The target is the CRISPR-associated endoribonuclease Cas2 from an unclassified Spirochaetota bacterium, or possibly one domain of it. The site poses a mixed chemical problem: its strands expose greasy leucine, isoleucine and valine side chains, while the neighbouring loops are rich in charge. A binder has to cover the first without stranding the second.

Target sequence: MNTWLILYDIRNNKRLRRIAKLMERYGVRVQKSVFEIMCSEKTLEKIRYKSKAILEEEDSLIIIRLCAKCWQKKIQHGVKTDGIGEYKQYIVL

Starting design, an 88-residue helical minibinder: MSEEERRLLRELFEENKDSFRRILSEGSREAYIKVAIEAAQKAWRILPEKVPPKSSAEKFEFLSFFAAQLEAFLEKNEPARSLAAASS

This is the structural model for those sequences.
């Protein structure tokens, strides 16, 4: 389970809506076109795959893994997915 | 992705490290996000000129490589108290 930051620049409103909707299923918006997603690498690969199917040549998307050391002070412990895929962690600060 | 493309993407990141480090000195989660946004915007602007991708898939690959540089940088230049590998 890792925290990911996904940033995108989508040049078409239909694709932008599709990308944002995809990200909203897995995480929370922290800025315009920036999502914070807590999931396994397996789930992230699924998100990457679905994103690539939406993106066009003029679009851009970057995925940044937030290292556990840098981000763990704000991340809660102990949430497990039981194989149905990932779900959002509840943040305990 | 070719070795030259890797080198160019790495250089793009290196040229901006001082700027990123300055932003990170704010020491907040918002600074982290701000660096990520700055880095992404730099990559998006330079790629068409220096390392033009031939498809969305290739662009995603180039941006992922650039992101790996940023991840390594963030790990080395963590906010003062996030260095601990003591996860719990």
């Amino acid at each position: 389970m890792n925290t990911w930051l996904i940033l995108y620049d989508i040049r078409n409103n239909k694709r932008l809506r599709r990308i944002a909707k995809l990200m909203e299923r897995y995480g929370v918006r922290v800025q315009k076109s920036v999502f914070e997603i807590m999931c396994s690498e397996k789930t992230l690969e699924k998100i990457r795959y679905k994103s690539k199917a939406i993106l066009e040549e003029e679009d851009s998307l970057i995925i940044i893994r937030l290292c556990a050391k840098c981000w763990q002070k704000k991340i809660q412990h102990g949430v497990k997915t039981d194989g149905i895929g990932e779900y959002k962690q509840y943040i305990v600060l | 992705m070719s070795e030259e493309e890797r080198r160019l993407l790495r250089e793009l990141f290196e040229e901006n490290k001082d700027s990123f480090r300055r932003i990170l000195s704010e020491g907040s989660r918002e600074a982290y996000i701000k660096v990520a946004i700055e880095a992404a915007q730099k990559a998006w602007r330079i790629l068409p000129e220096k390392v033009p991708p031939k498809s969305s898939a290739e662009k995603f690959e180039f941006l992922s490589f650039f992101a790996a540089q940023l991840e390594a940088f963030l790990e080395k230049n963590e906010p003062a108290r996030s260095l601990a590998a003591a996860s719990s």

All structures and outcomes here are computed, with binding changes judged from each variant's predicted interface rather than measured.

## Variant 1: position 44

What does Trp44Phe do where the binder's second helix meets the target's strands?

Result: It is expected to help, and becomes the current lead. Phenylalanine keeps tryptophan's contacts with target Leu7, Tyr8, Asp9, Ser60 and Ile62, and adds Leu61. The smaller ring may fit this patch more comfortably.

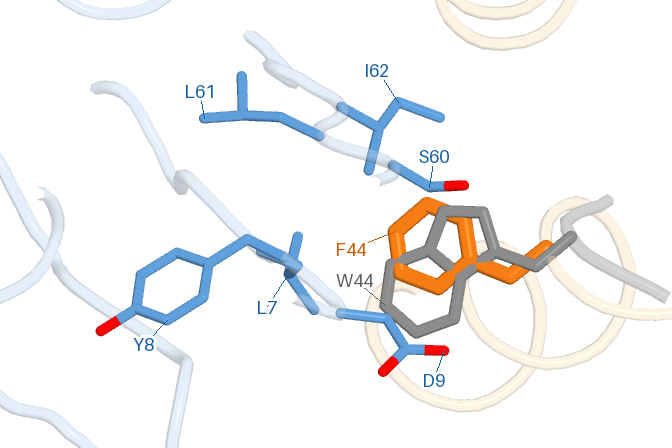
Trp44Phe by target Leu7, Asp9 and Ile62, with the old side chain gray, the new one orange and target residues blue. Dashes in these pictures mark polar contacts in a single prediction; the discussion ignores those that don't recur across predictions.

## Variant 2: position 34

Does Lys34Gln, removing a charge from the second helix, matter?

Result: The change is predicted to be neutral, so the lead stays. Neither side chain makes steady contact with the target.

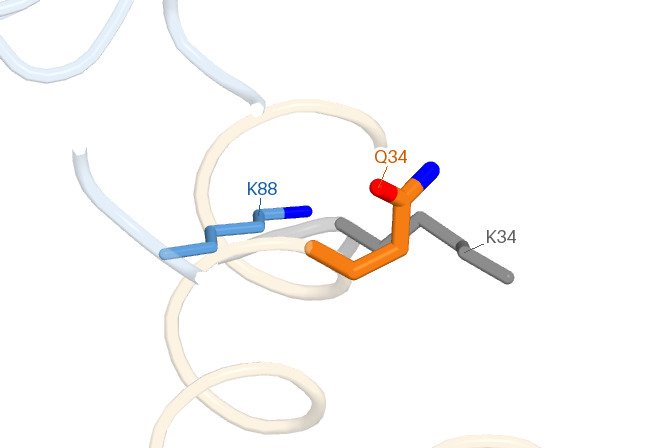
Lys34Gln with target Lys88.

## Variant 3: positions 32 and 52

How does Tyr32Arg + Pro52Arg, in the second helix and the following loop, fare?

Result: The pair is predicted to be strongly deleterious. Neither original residue grips the target in the lead, yet the variant cannot be placed reliably. Lost contacts offer no explanation, though the binder's own shape may suffer.

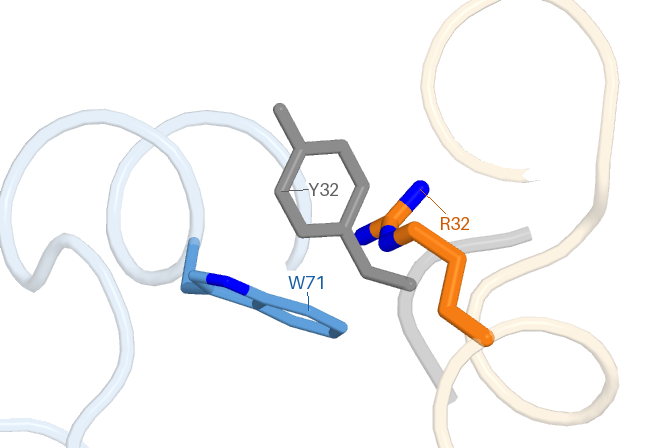
Tyr32Arg, with the variant laid onto the earlier pose by target Trp71.

## Variant 4: positions 29 and 54

What about Arg29Lys + Lys54Pro, in the same helix and loop?

Result: This is expected to hurt. Lysine preserves Arg29's salt bridge to target Glu36 but not its packing on Trp71 and Lys74. Proline gives up a glancing contact with target Glu57, and the binder shifts. Either substitution could be responsible.

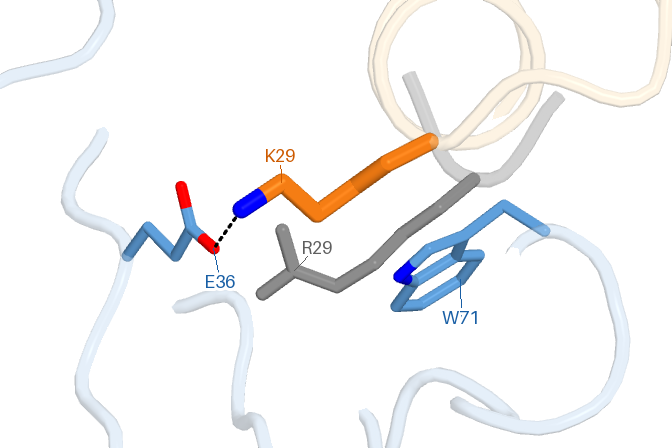
Arg29Lys by target Glu36 and Trp71, with the old binder laid onto the new pose.

## Variant 5: position 28

Does Ser28Thr, just before the second helix, make a difference?

Result: Predicted binding is essentially unchanged. Serine only brushes target Lys74, and threonine finds no lasting partner.

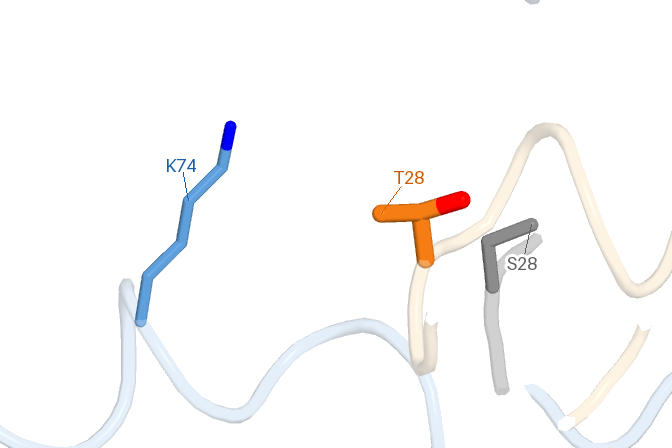
Ser28Thr with target Lys74.

## Variant 6: positions 67 and 78

What follows from Ala67Pro + Glu78Gln, in the third helix and the loop beyond?

Result: The combination is predicted to be deleterious. Ala67's packing on target Ile62 gives way to a graze of Ile63, and position 78 leaves target Cys67. Binder Glu71 also loses its hydrogen bond to the target's Arg65 backbone. Proline disrupts helices, making it a plausible but unproven cause.

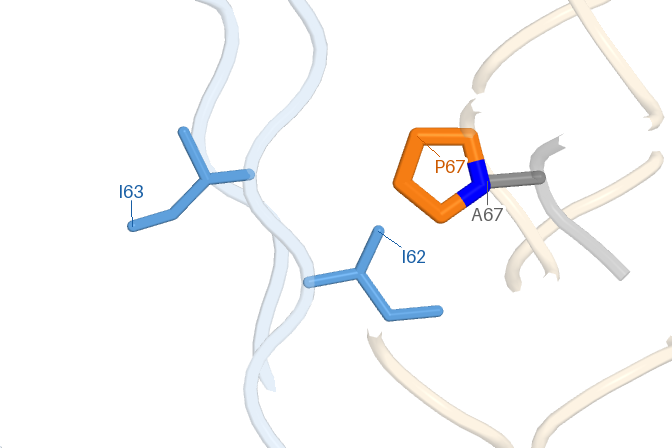
Ala67Pro by target Ile62 and Ile63, with the old binder laid onto the new pose.

## Variant 7: positions 55 and 78

How do the loop substitutions Ser55Thr + Glu78Met fare?

Result: They are expected to make little difference. Position 55 loses a faint contact with target Glu57, while position 78 trades target Cys67 for Cys70. Glutamate's charge seems dispensable here.

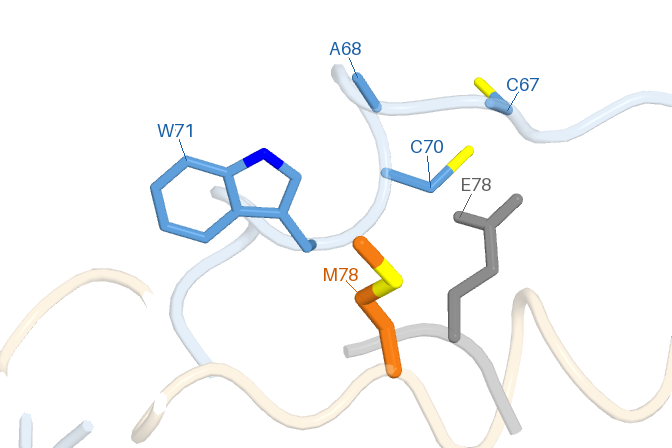
Glu78Met by target Cys67, Cys70 and Trp71.

## Variant 8: position 66

What does Phe66Leu do in the third helix?

Result: It is expected to hurt badly. Both side chains merely skim target Ile62, so direct contact does not explain it. The pose shifts, and binder Arg29, Phe44 and Phe60 each lose a contact. Perhaps the larger ring braces the binder's helices.

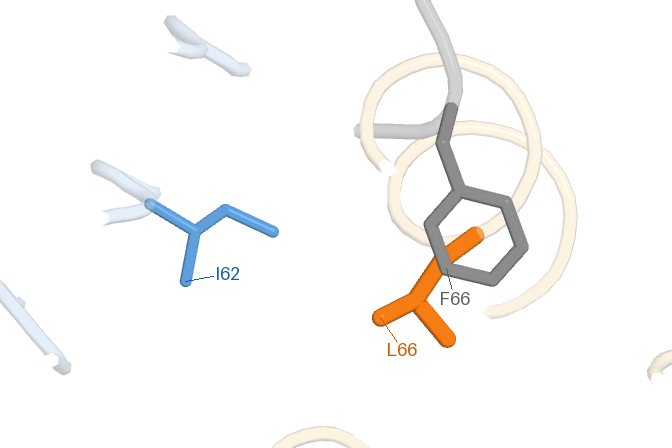
Phe66Leu with target Ile62.

## Variant 9: positions 59 and 78

What happens with Lys59Tyr + Glu78Phe, placing aromatic rings at either end of the third helix?

Result: The predicted effect is deleterious. Lys59 hydrogen-bonds to target Ser60 and the backbone of Glu57 and Asp59, whereas tyrosine bonds to the Leu61 backbone. Phe78 moves onto target Cys70 as the binder shifts. The acidic loop probably prefers a positive partner, though the substitutions are not separated.

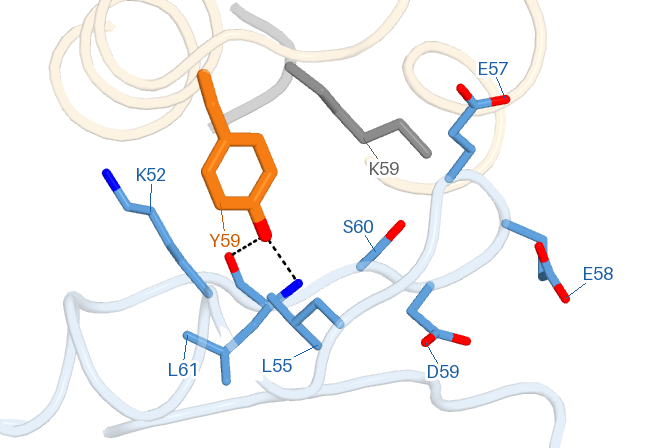
Lys59Tyr by target Glu57, Asp59, Ser60 and Leu61.

## Variant 10: position 55

What does Ser55Glu do in the loop before the third helix?

Result: It is expected to hurt. Serine's light touch on target Glu57 disappears, the pose shifts, and binder Lys59 loses its hydrogen bond to target Ser60. Repulsion from the acidic loop is a reasonable inference, since uncharged threonine was tolerated in variant 7.

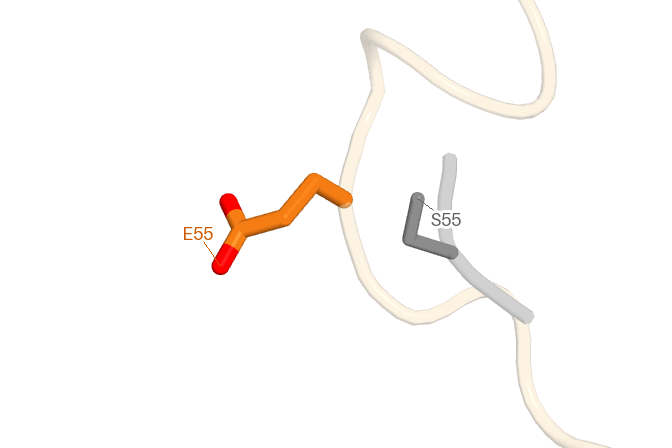
Ser55Glu, with the old binder laid onto the new pose and no target residue close enough to draw.

## Variant 11: positions 29 and 71

How does Arg29Gln + Glu71Lys, changing charges on the second and third helices, fare?

Result: It is predicted to be highly deleterious. The binder docks differently: Gln29 grazes target Ala68 instead of pairing with Glu36, and Lys71 lies on target Leu93 instead of Ile64 and Arg65. Losing the salt bridge may contribute, as may placing lysine near the target's arginine.

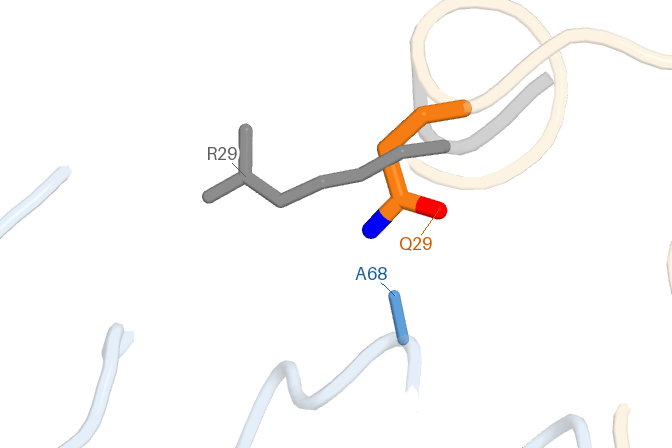
Arg29Gln by target Ala68, with the old binder laid onto the new pose.

## Variant 12: positions 32 and 78

What comes of the more hydrophobic Tyr32Phe + Glu78Leu?

Result: Together they are expected to hurt. Phe32 gains packing on target Leu66 and Trp71, but Leu78 loses target Cys67 and the shifted binder sheds contacts elsewhere. New hydrophobic contacts do not guarantee a better predicted interface.

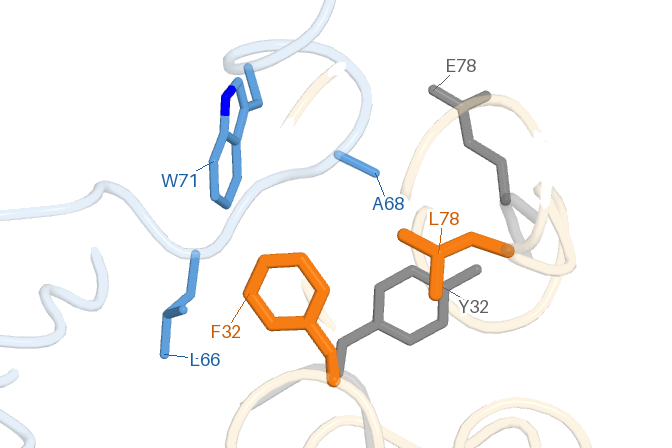
Tyr32Phe + Glu78Leu by target Leu66, Ala68 and Trp71, with the old binder laid onto the new pose.

## Variant 13: positions 56 and 59

What does Ser56Gln + Lys59Arg do at the start of the third helix?

Result: The prediction is neutral, and the lead stands. Arginine reproduces lysine's hydrogen bonds, suggesting that either positive side chain serves. Glutamine turns slight contacts into hydrogen bonds with the backbone of target Glu56 and Asp59, without evident gain.

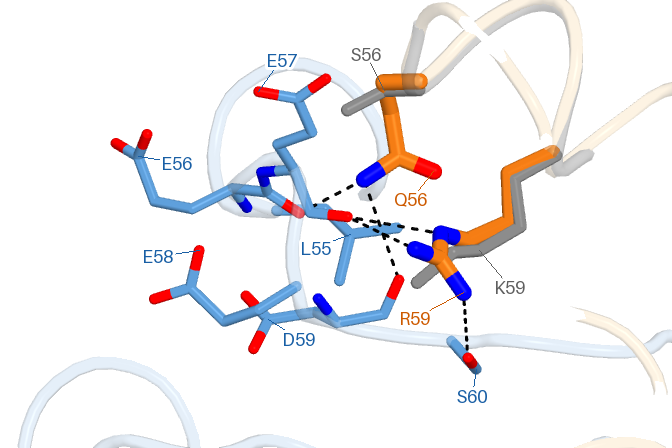
Ser56Gln + Lys59Arg by target Glu56 through Ser60, with the old binder laid onto the new pose.

## Variant 14: positions 67 and 79

How does Ala67Ile + Pro79Leu, in the third and fourth helices, fare?

Result: No real change is expected. Isoleucine rests on target Ile62 as alanine did, while position 79 lets go of target Cys70. The pose shifts, apparently accommodating the extra bulk.

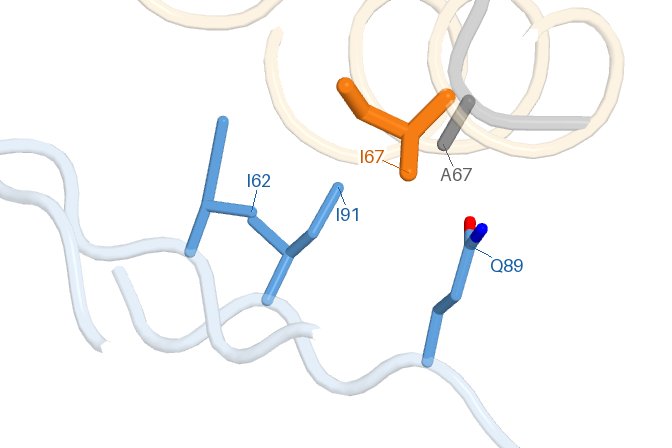
Ala67Ile by target Ile62, Gln89 and Ile91, with the old binder laid onto the new pose.

## Variant 15: positions 36 and 48

What does Ala36Ile + Pro48Arg do along the second helix?

Result: It is predicted to be strongly beneficial, and becomes the current lead. Isoleucine packs on target Leu5 and Leu7, which alanine scarcely reached. Arginine replaces a proline with no steady contact and forms a salt bridge with target Asp9, despite lying against the like-charged Arg11. As the pose shifts, binder Ile33 settles on target Leu5 and Leu66. Both substitutions suit their surroundings, but neither can be credited alone.

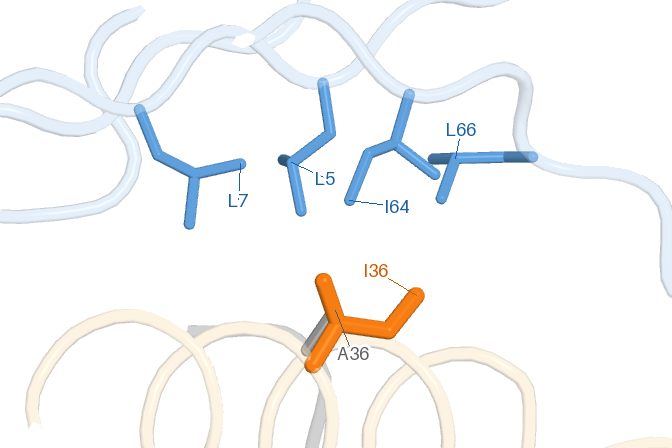
Ala36Ile by target Leu5, Leu7, Ile64 and Leu66, with the old binder laid onto the new pose.

## Variant 16: positions 44 and 78

What happens when Phe44Trp + Glu78Ile restores the original ring and alters the loop?

Result: This is expected to hurt. Tryptophan covers much the same patch and hydrogen-bonds to target Ser60, while position 78 swaps packing on target Gln72 for a graze of Cys70. The outcome agrees with variant 1's preference for phenylalanine, though isoleucine may share the blame.

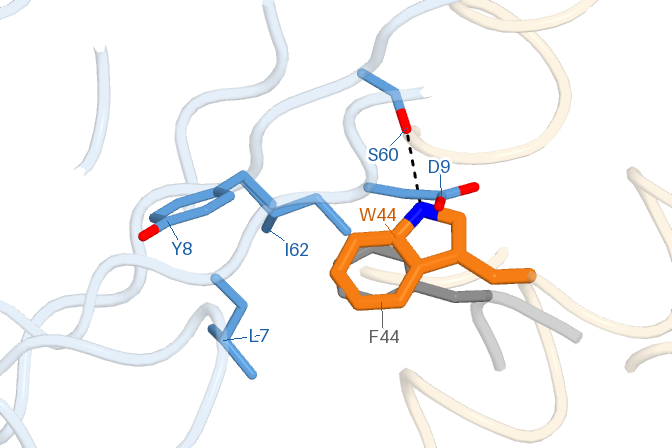
Phe44Trp by target Leu7, Asp9, Ser60 and Ile62.

## Variant 17: position 32

What does Tyr32Phe do alone?

Result: It is predicted to be neutral. Phenylalanine reaches target Leu66, where tyrosine had no steady contact. This hints that Glu78Leu caused variant 12's setback, although the lead has since changed.

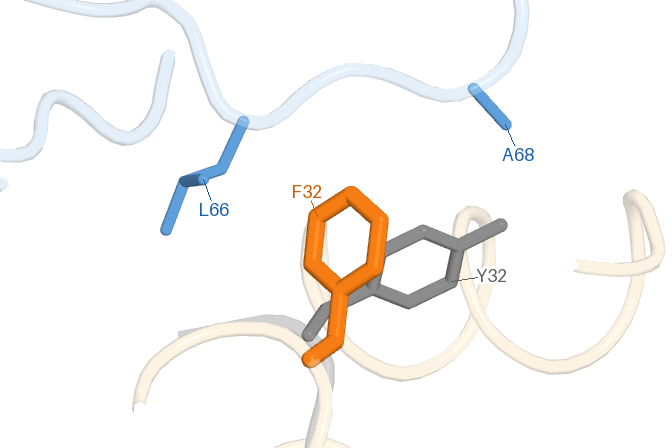
Tyr32Phe by target Leu66 and Ala68.

## Variant 18: position 40

Does Ala40Ser, adding a hydroxyl to the second helix, matter?

Result: Binding is expected to stay about the same. Alanine skims target Leu7, and serine skims Leu7, Ile62 and Ile64. Such loose contact may explain why a polar group is tolerated.

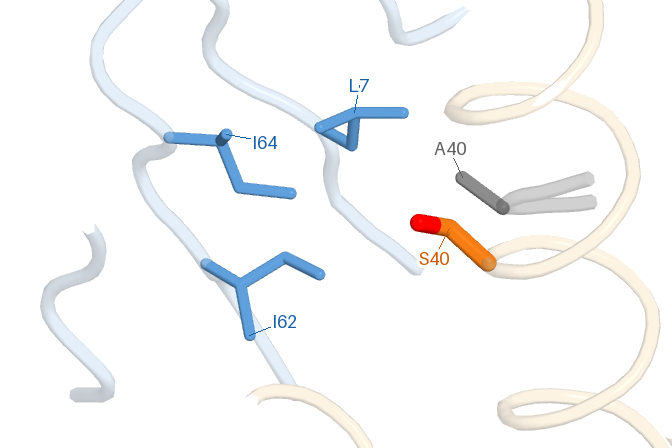
Ala40Ser by target Leu7, Ile62 and Ile64.

## Variant 19: position 75

What does Glu75Phe do late in the third helix?

Result: The predicted effect is neutral, leaving the lead in place. Packing moves from target Gln72 to Cys70, apparently an even exchange.

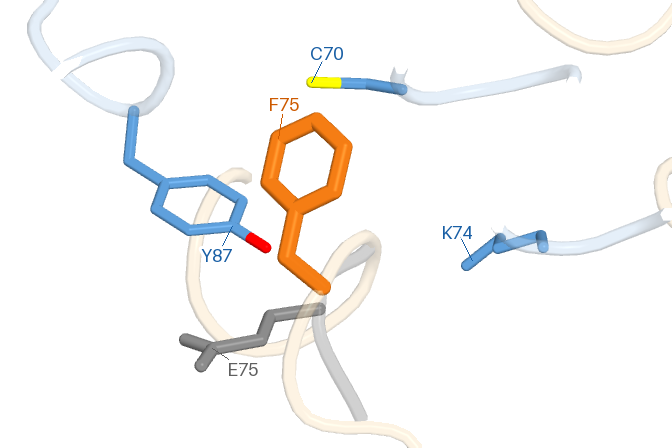
Glu75Phe by target Cys70, Lys74 and Tyr87, with the old binder laid onto the new pose.

## What this target wants

The best design is variant 15, carrying Ala36Ile + Trp44Phe + Pro48Arg. Its interface is confidently modelled, and it is predicted to bind far better than the start.

Final sequence: MSEEERRLLRELFEENKDSFRRILSEGSREAYIKVIIEAAQKAFRILREKVPPKSSAEKFEFLSFFAAQLEAFLEKNEPARSLAAASS

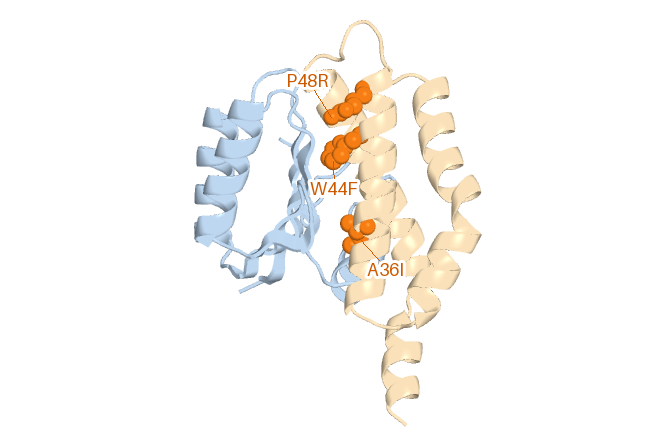
The final complex, with the target pale blue, the binder pale orange and side chains changed from the start as orange spheres.

The predictions favor a hydrophobic stripe on the binder's second helix, with Ile33, Ile36, Ile37 and Phe44 covering the target strands around Leu5, Leu7 and Ile62. At position 44 they prefer phenylalanine to tryptophan. On the third helix, Phe60 and Leu63 meet target Val92, Ala67 meets Tyr90, and Phe66, which ends up on Ile62, is best kept aromatic.

Around this core they favor positive side chains: Arg29 for target Glu36, Arg48 for Asp9, and lysine or arginine at 59 for the backbone of the acidic loop. Binder positions 28, 34, 40 and 75 tolerate the substitutions tried, without predicted gain.

The clearest substitutions to avoid are leucine at 66 and glutamate at 55. The predictions also caution against proline within the third helix, arginine at 32 or 52, replacing Arg29 or Glu71, tyrosine at 59, and most replacements of Glu78, though that evidence comes only from paired substitutions.